User: How can a small helical binder grip a site that mixes oily side chains with charged ones? The target is a fungal Rab-GAP TBC domain-containing protein.

Target: MSNTISIKNPQAVRSNSSSETNGLSGSPGRPKSAESKMLGDVAELNSKAIRFKKFEALLECAVVDMEQLKKLSWMGVPEEIRHTVWKLLMGYLPSNSKSRDDILKKKRGEYLEYVHQQFFEGKSSLDQALVHQIHIDILRTNASIPLYQNTIIQESLERILYIWAIRHPASGYVQGINDLATPFFQVFLQSYVPLEDVERVDVLRISQDSLNEVESDTFWCLTRLLDGIQDNYTHAQPGIQRQIARLKELINRIDAQLYAHFQSEGVEFIQFAFRWMNCLLMRELPLKSTIRMWDSYQAEGIEGLSEFHLYVCAAFLVKWSAELKKMEFQDIIQFLQSCPTATWGDRDIELLLSEAFMWKSLFGSSPNHLKPS

Starting minibinder: NEEELKRLKSNLKIMEAILKKLEEELEKGDGDDEEDESKKEILEDIIEFVKEEKEEVEEEIEEEEEQ

Advisor: It must cover the oily patches without stranding charges. The binder's first helix lies along target Leu351 and Met358, and its second crosses target Trp74 and Phe357, with Lys71 and Arg347 nearby. All structures and binding outcomes here are computed, not measured. Each trial is compared with the parent, the best design so far.

User: Does Glu35Tyr+Ser38Asn+Ile42Met weaken the binder's hold?

Advisor: No, the predicted hold becomes firmer, and this becomes the parent. Binder Met42 covers target Lys71, Trp74 and Phe357 as isoleucine did, perhaps fitting more flexibly. Position 38 trades packing against target Lys71 for a graze of Glu67, while loop position 35 has no lasting contact either way. No single swap can be credited.

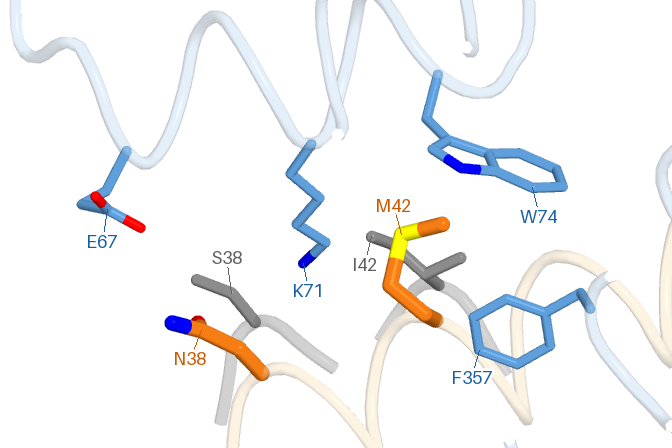
Ile42Met and Ser38Asn near target Glu67, Lys71, Trp74 and Phe357, with old side chains gray, new ones orange and target residues blue. In every panel, a dashed line is a polar contact in that particular model; the description keeps to bonds found in a majority of the models.

User: Is Glu25Tyr a gain or a loss?

Advisor: A predicted wash, so the parent stays. Glutamate only brushes target Ser361 and Leu362. Tyrosine rests against both and hydrogen-bonds to Ser365, without evident benefit.

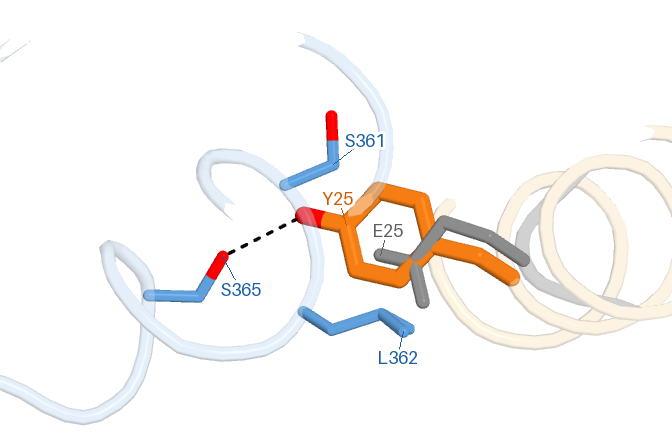
Glu25Tyr beside target Ser361, Leu362 and Ser365.

User: Would binding be better or worse after Leu43Ile?

Advisor: Better, by prediction, and it is kept. Both side chains meet target Phe357, but the binder shifts and its Asp45 stops packing against target Met75. Branching nearer the backbone may seat the second helix more favorably.

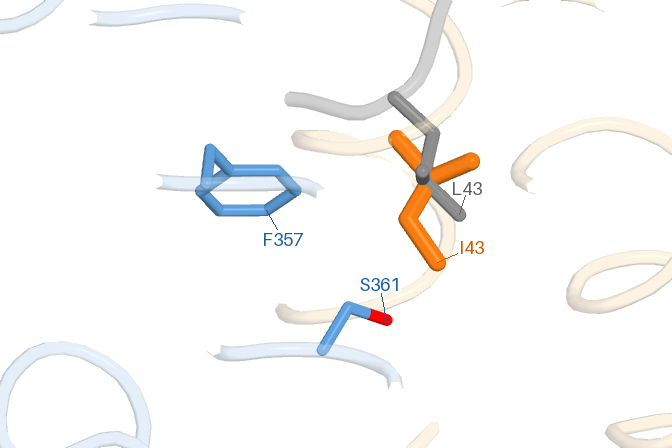
Leu43Ile beside target Phe357 and Ser361.

User: Is Arg7Val a downgrade?

Advisor: No, a lateral move in the model, and not kept. The first helix loses its salt bridge to target Asp348, valine finds no partner, and the binder shifts. That bridge seems dispensable.

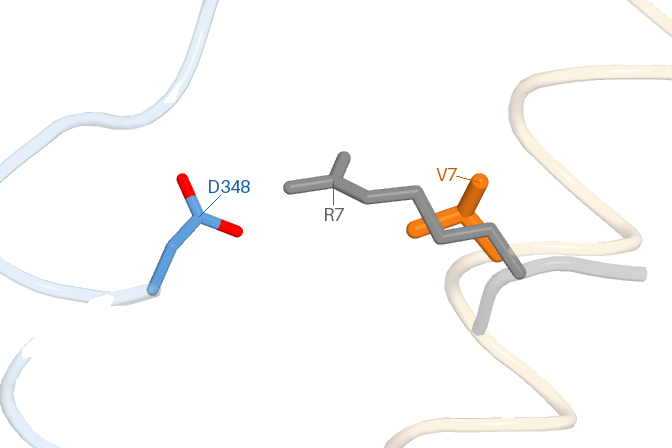
Arg7Val near target Asp348.

User: Asp45Glu+Glu60Lys: good idea or bad?

Advisor: Neither; predicted binding holds steady, and the parent stays. The longer Glu45 settles against target Met75, which aspartate only grazed, while Lys60 forfeits the salt bridge to target Arg347. The first helix also slips off target Asp348 and Leu351. Gains and losses may cancel.

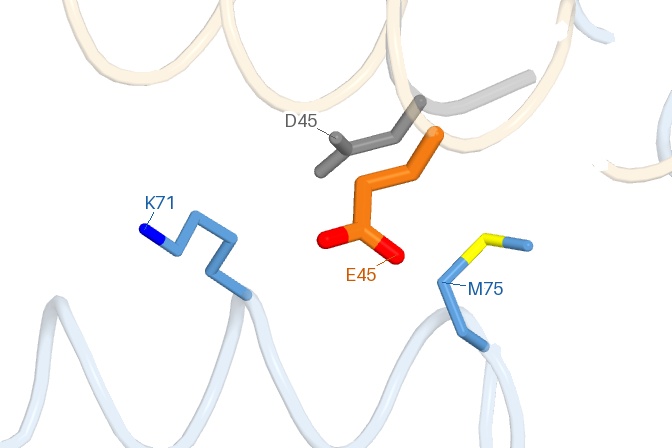
Asp45Glu near target Lys71 and Met75.

User: What is the verdict on Lys21Phe?

Advisor: Unfavorable; predicted binding goes down, so it is dropped. The ring retains lysine's contacts with target Met358 and Leu362 and adds Ser361. But the binder moves, losing target Asp348 and Leu351 while gaining contacts at Glu355, Gln68 and Lys71. A rigid ring may fit less easily than lysine's flexible stem.

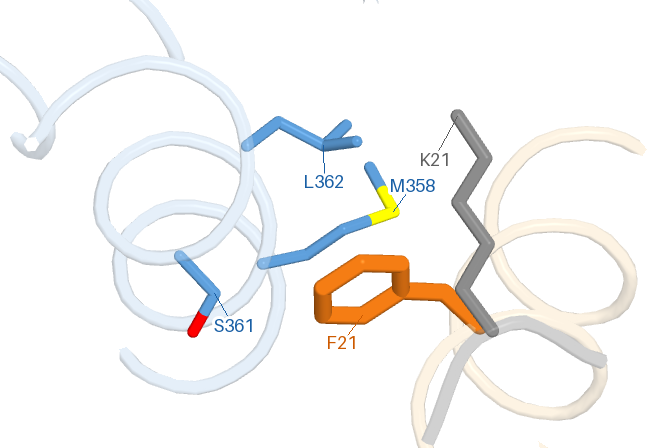
Lys21Phe beside target Met358, Ser361 and Leu362, with the old binder overlaid on the new pose.

User: Does Asn11Tyr+Glu41Ala loosen the hold?

Advisor: No, the modelled hold is about the same, and the parent stays. Asparagine's hydrogen bond to target Lys319 gives way to tyrosine's with Asp348, and the ring lies against Arg347 and Leu351. Binder Ala41 gives up the salt bridge to target Lys71, possibly offsetting any gain.

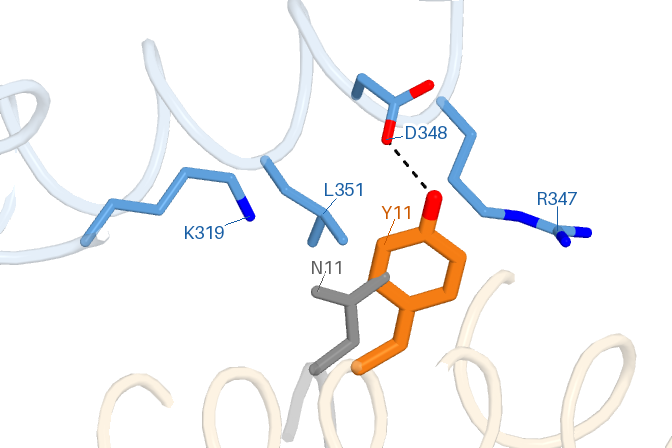
Asn11Tyr among target Lys319, Arg347, Asp348 and Leu351.

User: Gain or loss for Ile18Arg+Lys21Glu+Asn38Tyr?

Advisor: A large predicted loss, and it is discarded. The binder has no reliable placement, so new contacts cannot be read. In the parent, Ile18 nestles against target Ser354, Glu355 and Met358, and Lys21 against Met358 and Leu362, while Asn38 has no stable partner. Burying arginine's charge is a plausible culprit, though it is not isolated.

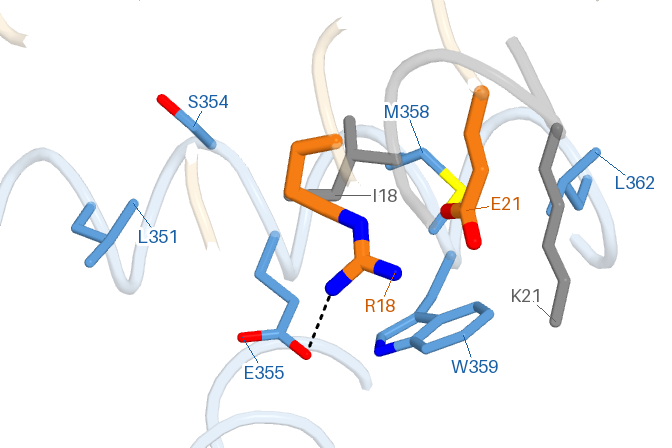
Ile18Arg and Lys21Glu near target Ser354, Glu355, Met358 and Leu362.

User: Better or worse after Lys39Leu?

Advisor: Worse, the prediction suggests, so lysine stays. It lies against target Ser361 and hydrogen-bonds to its backbone. Leucine cannot make that bond and merely skims target Phe357 as the binder shifts, which probably explains the loss.

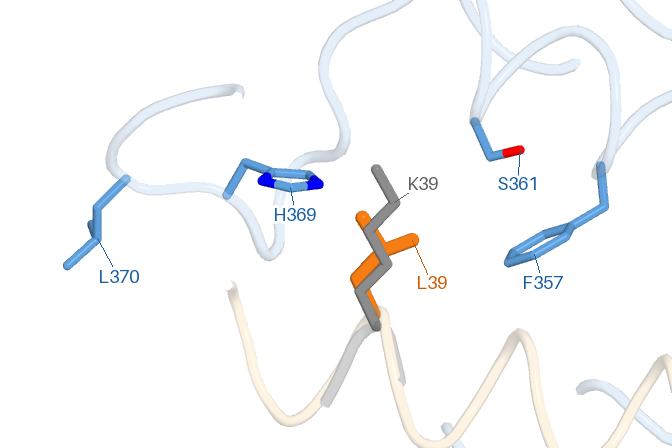
Lys39Leu near target Phe357 and Ser361.

User: Should Ile46Leu+Glu60Trp count as a downgrade?

Advisor: Yes, a steep predicted downgrade, and it is dropped. Binder Leu46 touches the same target residues as isoleucine, Trp74, Met75, Ser354 and Phe357, though the pose changes. Trp60 loses the bridge to target Arg347 and gains nothing. The Glu60Lys variant lost that bridge without an overall penalty, so leucine's shape or tryptophan's bulk may matter more.

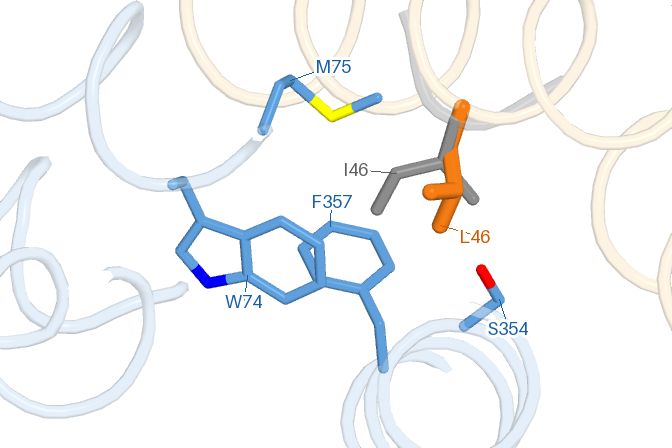
Ile46Leu among target Trp74, Met75, Ser354 and Phe357.

User: Is Ile14Met+Tyr35Glu+Asn38Ser a good idea?

Advisor: A bad one; predicted binding drops, and the parent stays. Binder Met14 keeps target Leu351 and adds Glu355. Positions 35 and 38 revert to their starting residues, with no persistent contact before or after. The binder shifts, bringing its Glu53 near target Glu350, and that repulsion may contribute.

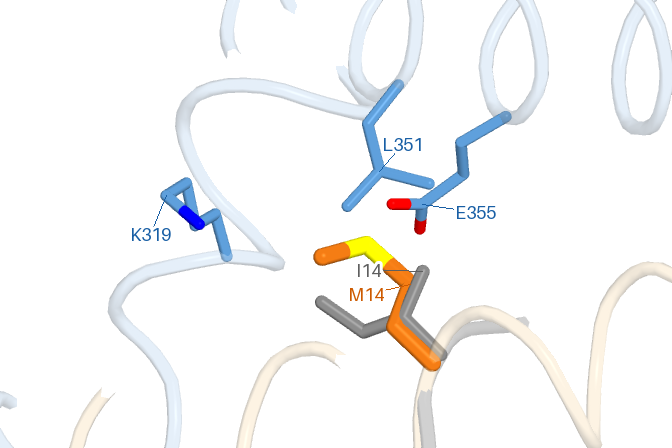
Ile14Met near target Lys319, Leu351 and Glu355.

User: What verdict does Ile46Val get?

Advisor: Favorable; predicted binding goes up, making this the parent. Valine keeps target Trp74 and Phe357 but releases Met75 and Ser354. As the binder resettles, its Phe49 reaches target Trp74, while its Asn11 loses the bond to target Lys319. The smaller side chain may let the aromatic rings come together.

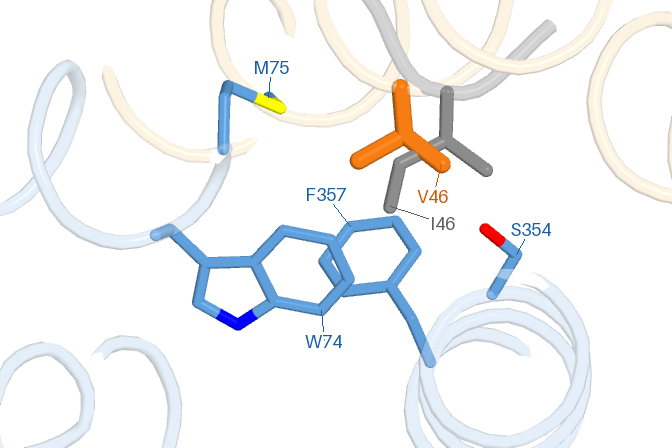
Ile46Val among target Trp74, Met75, Ser354 and Phe357.

User: Does Glu25Val+Glu56Arg reduce the hold?

Advisor: No, it is predicted to tighten, and both swaps carry forward. Binder Val25 adds target Ser361 to its Leu362 contact, placing a compact nonpolar group beside leucine. Arg56 removes a repulsion with target Glu44 but turns a salt bridge with Arg347 into a like-charge encounter, and binder Met15 leaves target Leu351. The contacts do not settle which swap helps.

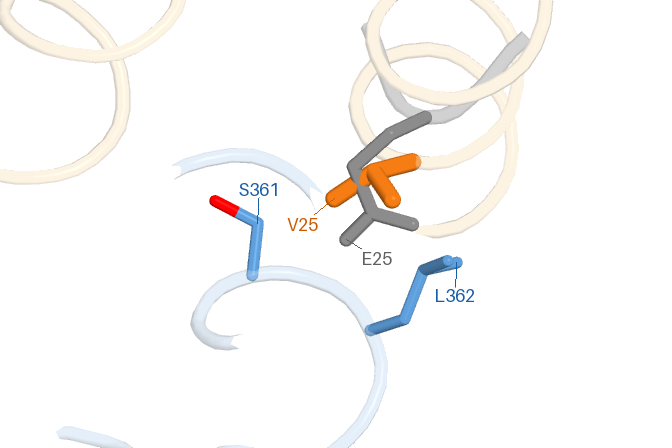
Glu25Val beside target Ser361 and Leu362.

User: Is Glu66Ala a gain or a loss?

Advisor: Seemingly neither in the model, so the parent stays. Near the binder's end, glutamate just grazes target Ser33 and alanine has no regular contact, so little appears to be at stake.

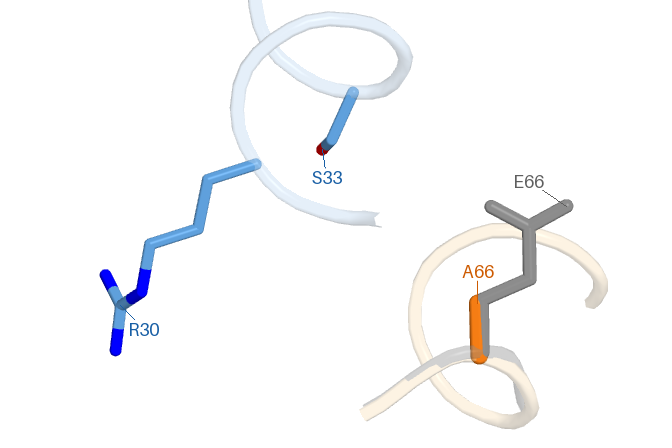
Glu66Ala near target Arg30 and Ser33.

User: Would Ile14Leu bind better or worse?

Advisor: Predicted binding is similar, and isoleucine stays. Leucine still covers target Leu351 and also reaches Glu355, whose charged tip probably offers an oily side chain little.

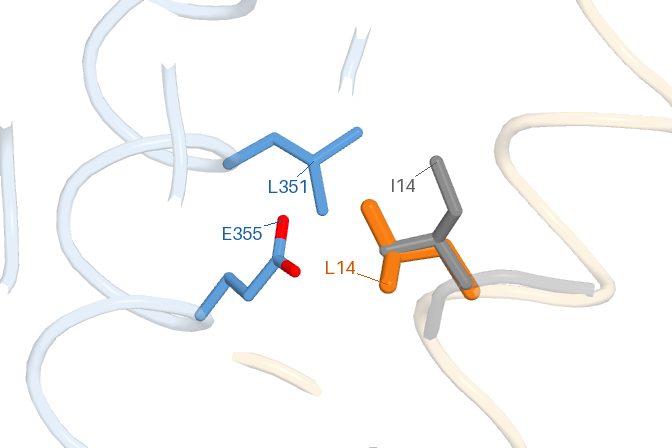
Ile14Leu beside target Leu351 and Glu355.

User: Is Glu63Ala a step down?

Advisor: No, a sideways step in predicted binding, and it is not kept. Alanine rests on target Ser33 where glutamate had no lasting contact, but this peripheral touch seems too small to matter.

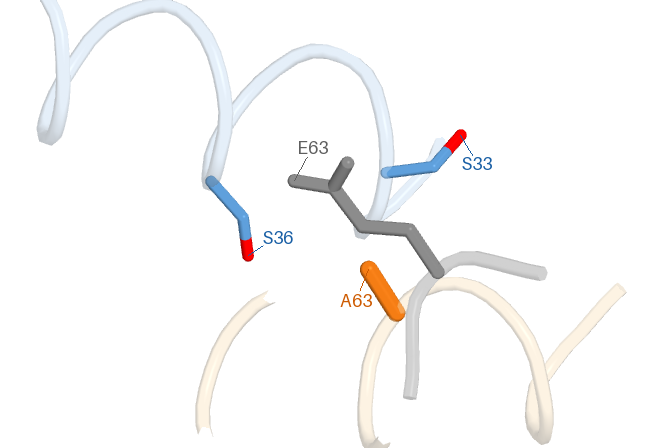
Glu63Ala near target Ser33 and Ser36.

User: Which design comes out best, and what does this target want?

Advisor: The best carries Glu25Val+Glu35Tyr+Ser38Asn+Ile42Met+Leu43Ile+Ile46Val+Glu56Arg. It is predicted to bind far better than the start, with a confidently modelled interface.

Final sequence: NEEELKRLKSNLKIMEAILKKLEEVLEKGDGDDEYDENKKEMIEDVIEFVKEEKERVEEEIEEEEEQ

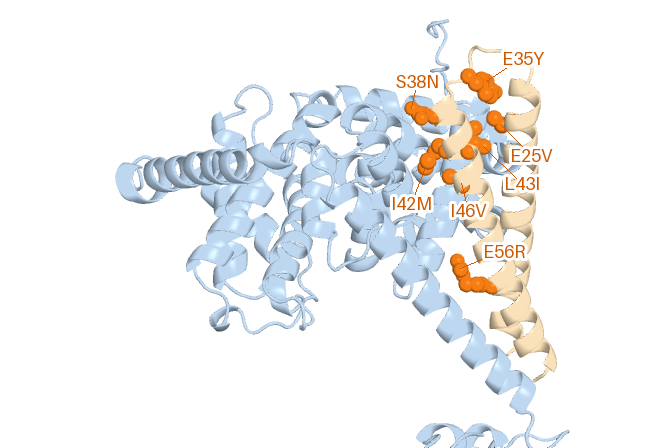
The whole final complex, with the target pale blue, the binder pale orange and side chains that differ from the start as orange spheres.

The predictions favor well-fitted nonpolar side chains over sheer bulk. On the second helix, binder Met42, Ile43, Val46 and Phe49 cover target Trp74 and Phe357, with isoleucine preferred to leucine at 43 and valine to isoleucine at 46. On the first, binder Ile14 covers target Leu351, while Ile18, Lys21, Leu22 and Val25 line the patch around target Met358 and Leu362.

Around this core, binder Glu41 pairs with target Lys71, and binder Glu53 and Glu60 with target Arg347, although some salt bridges appear expendable. The predictions favor keeping lysine at binder positions 21 and 39, and avoiding phenylalanine and leucine there, respectively. They also disfavor the combinations that put arginine at 18 or pair leucine at 46 with tryptophan at 60.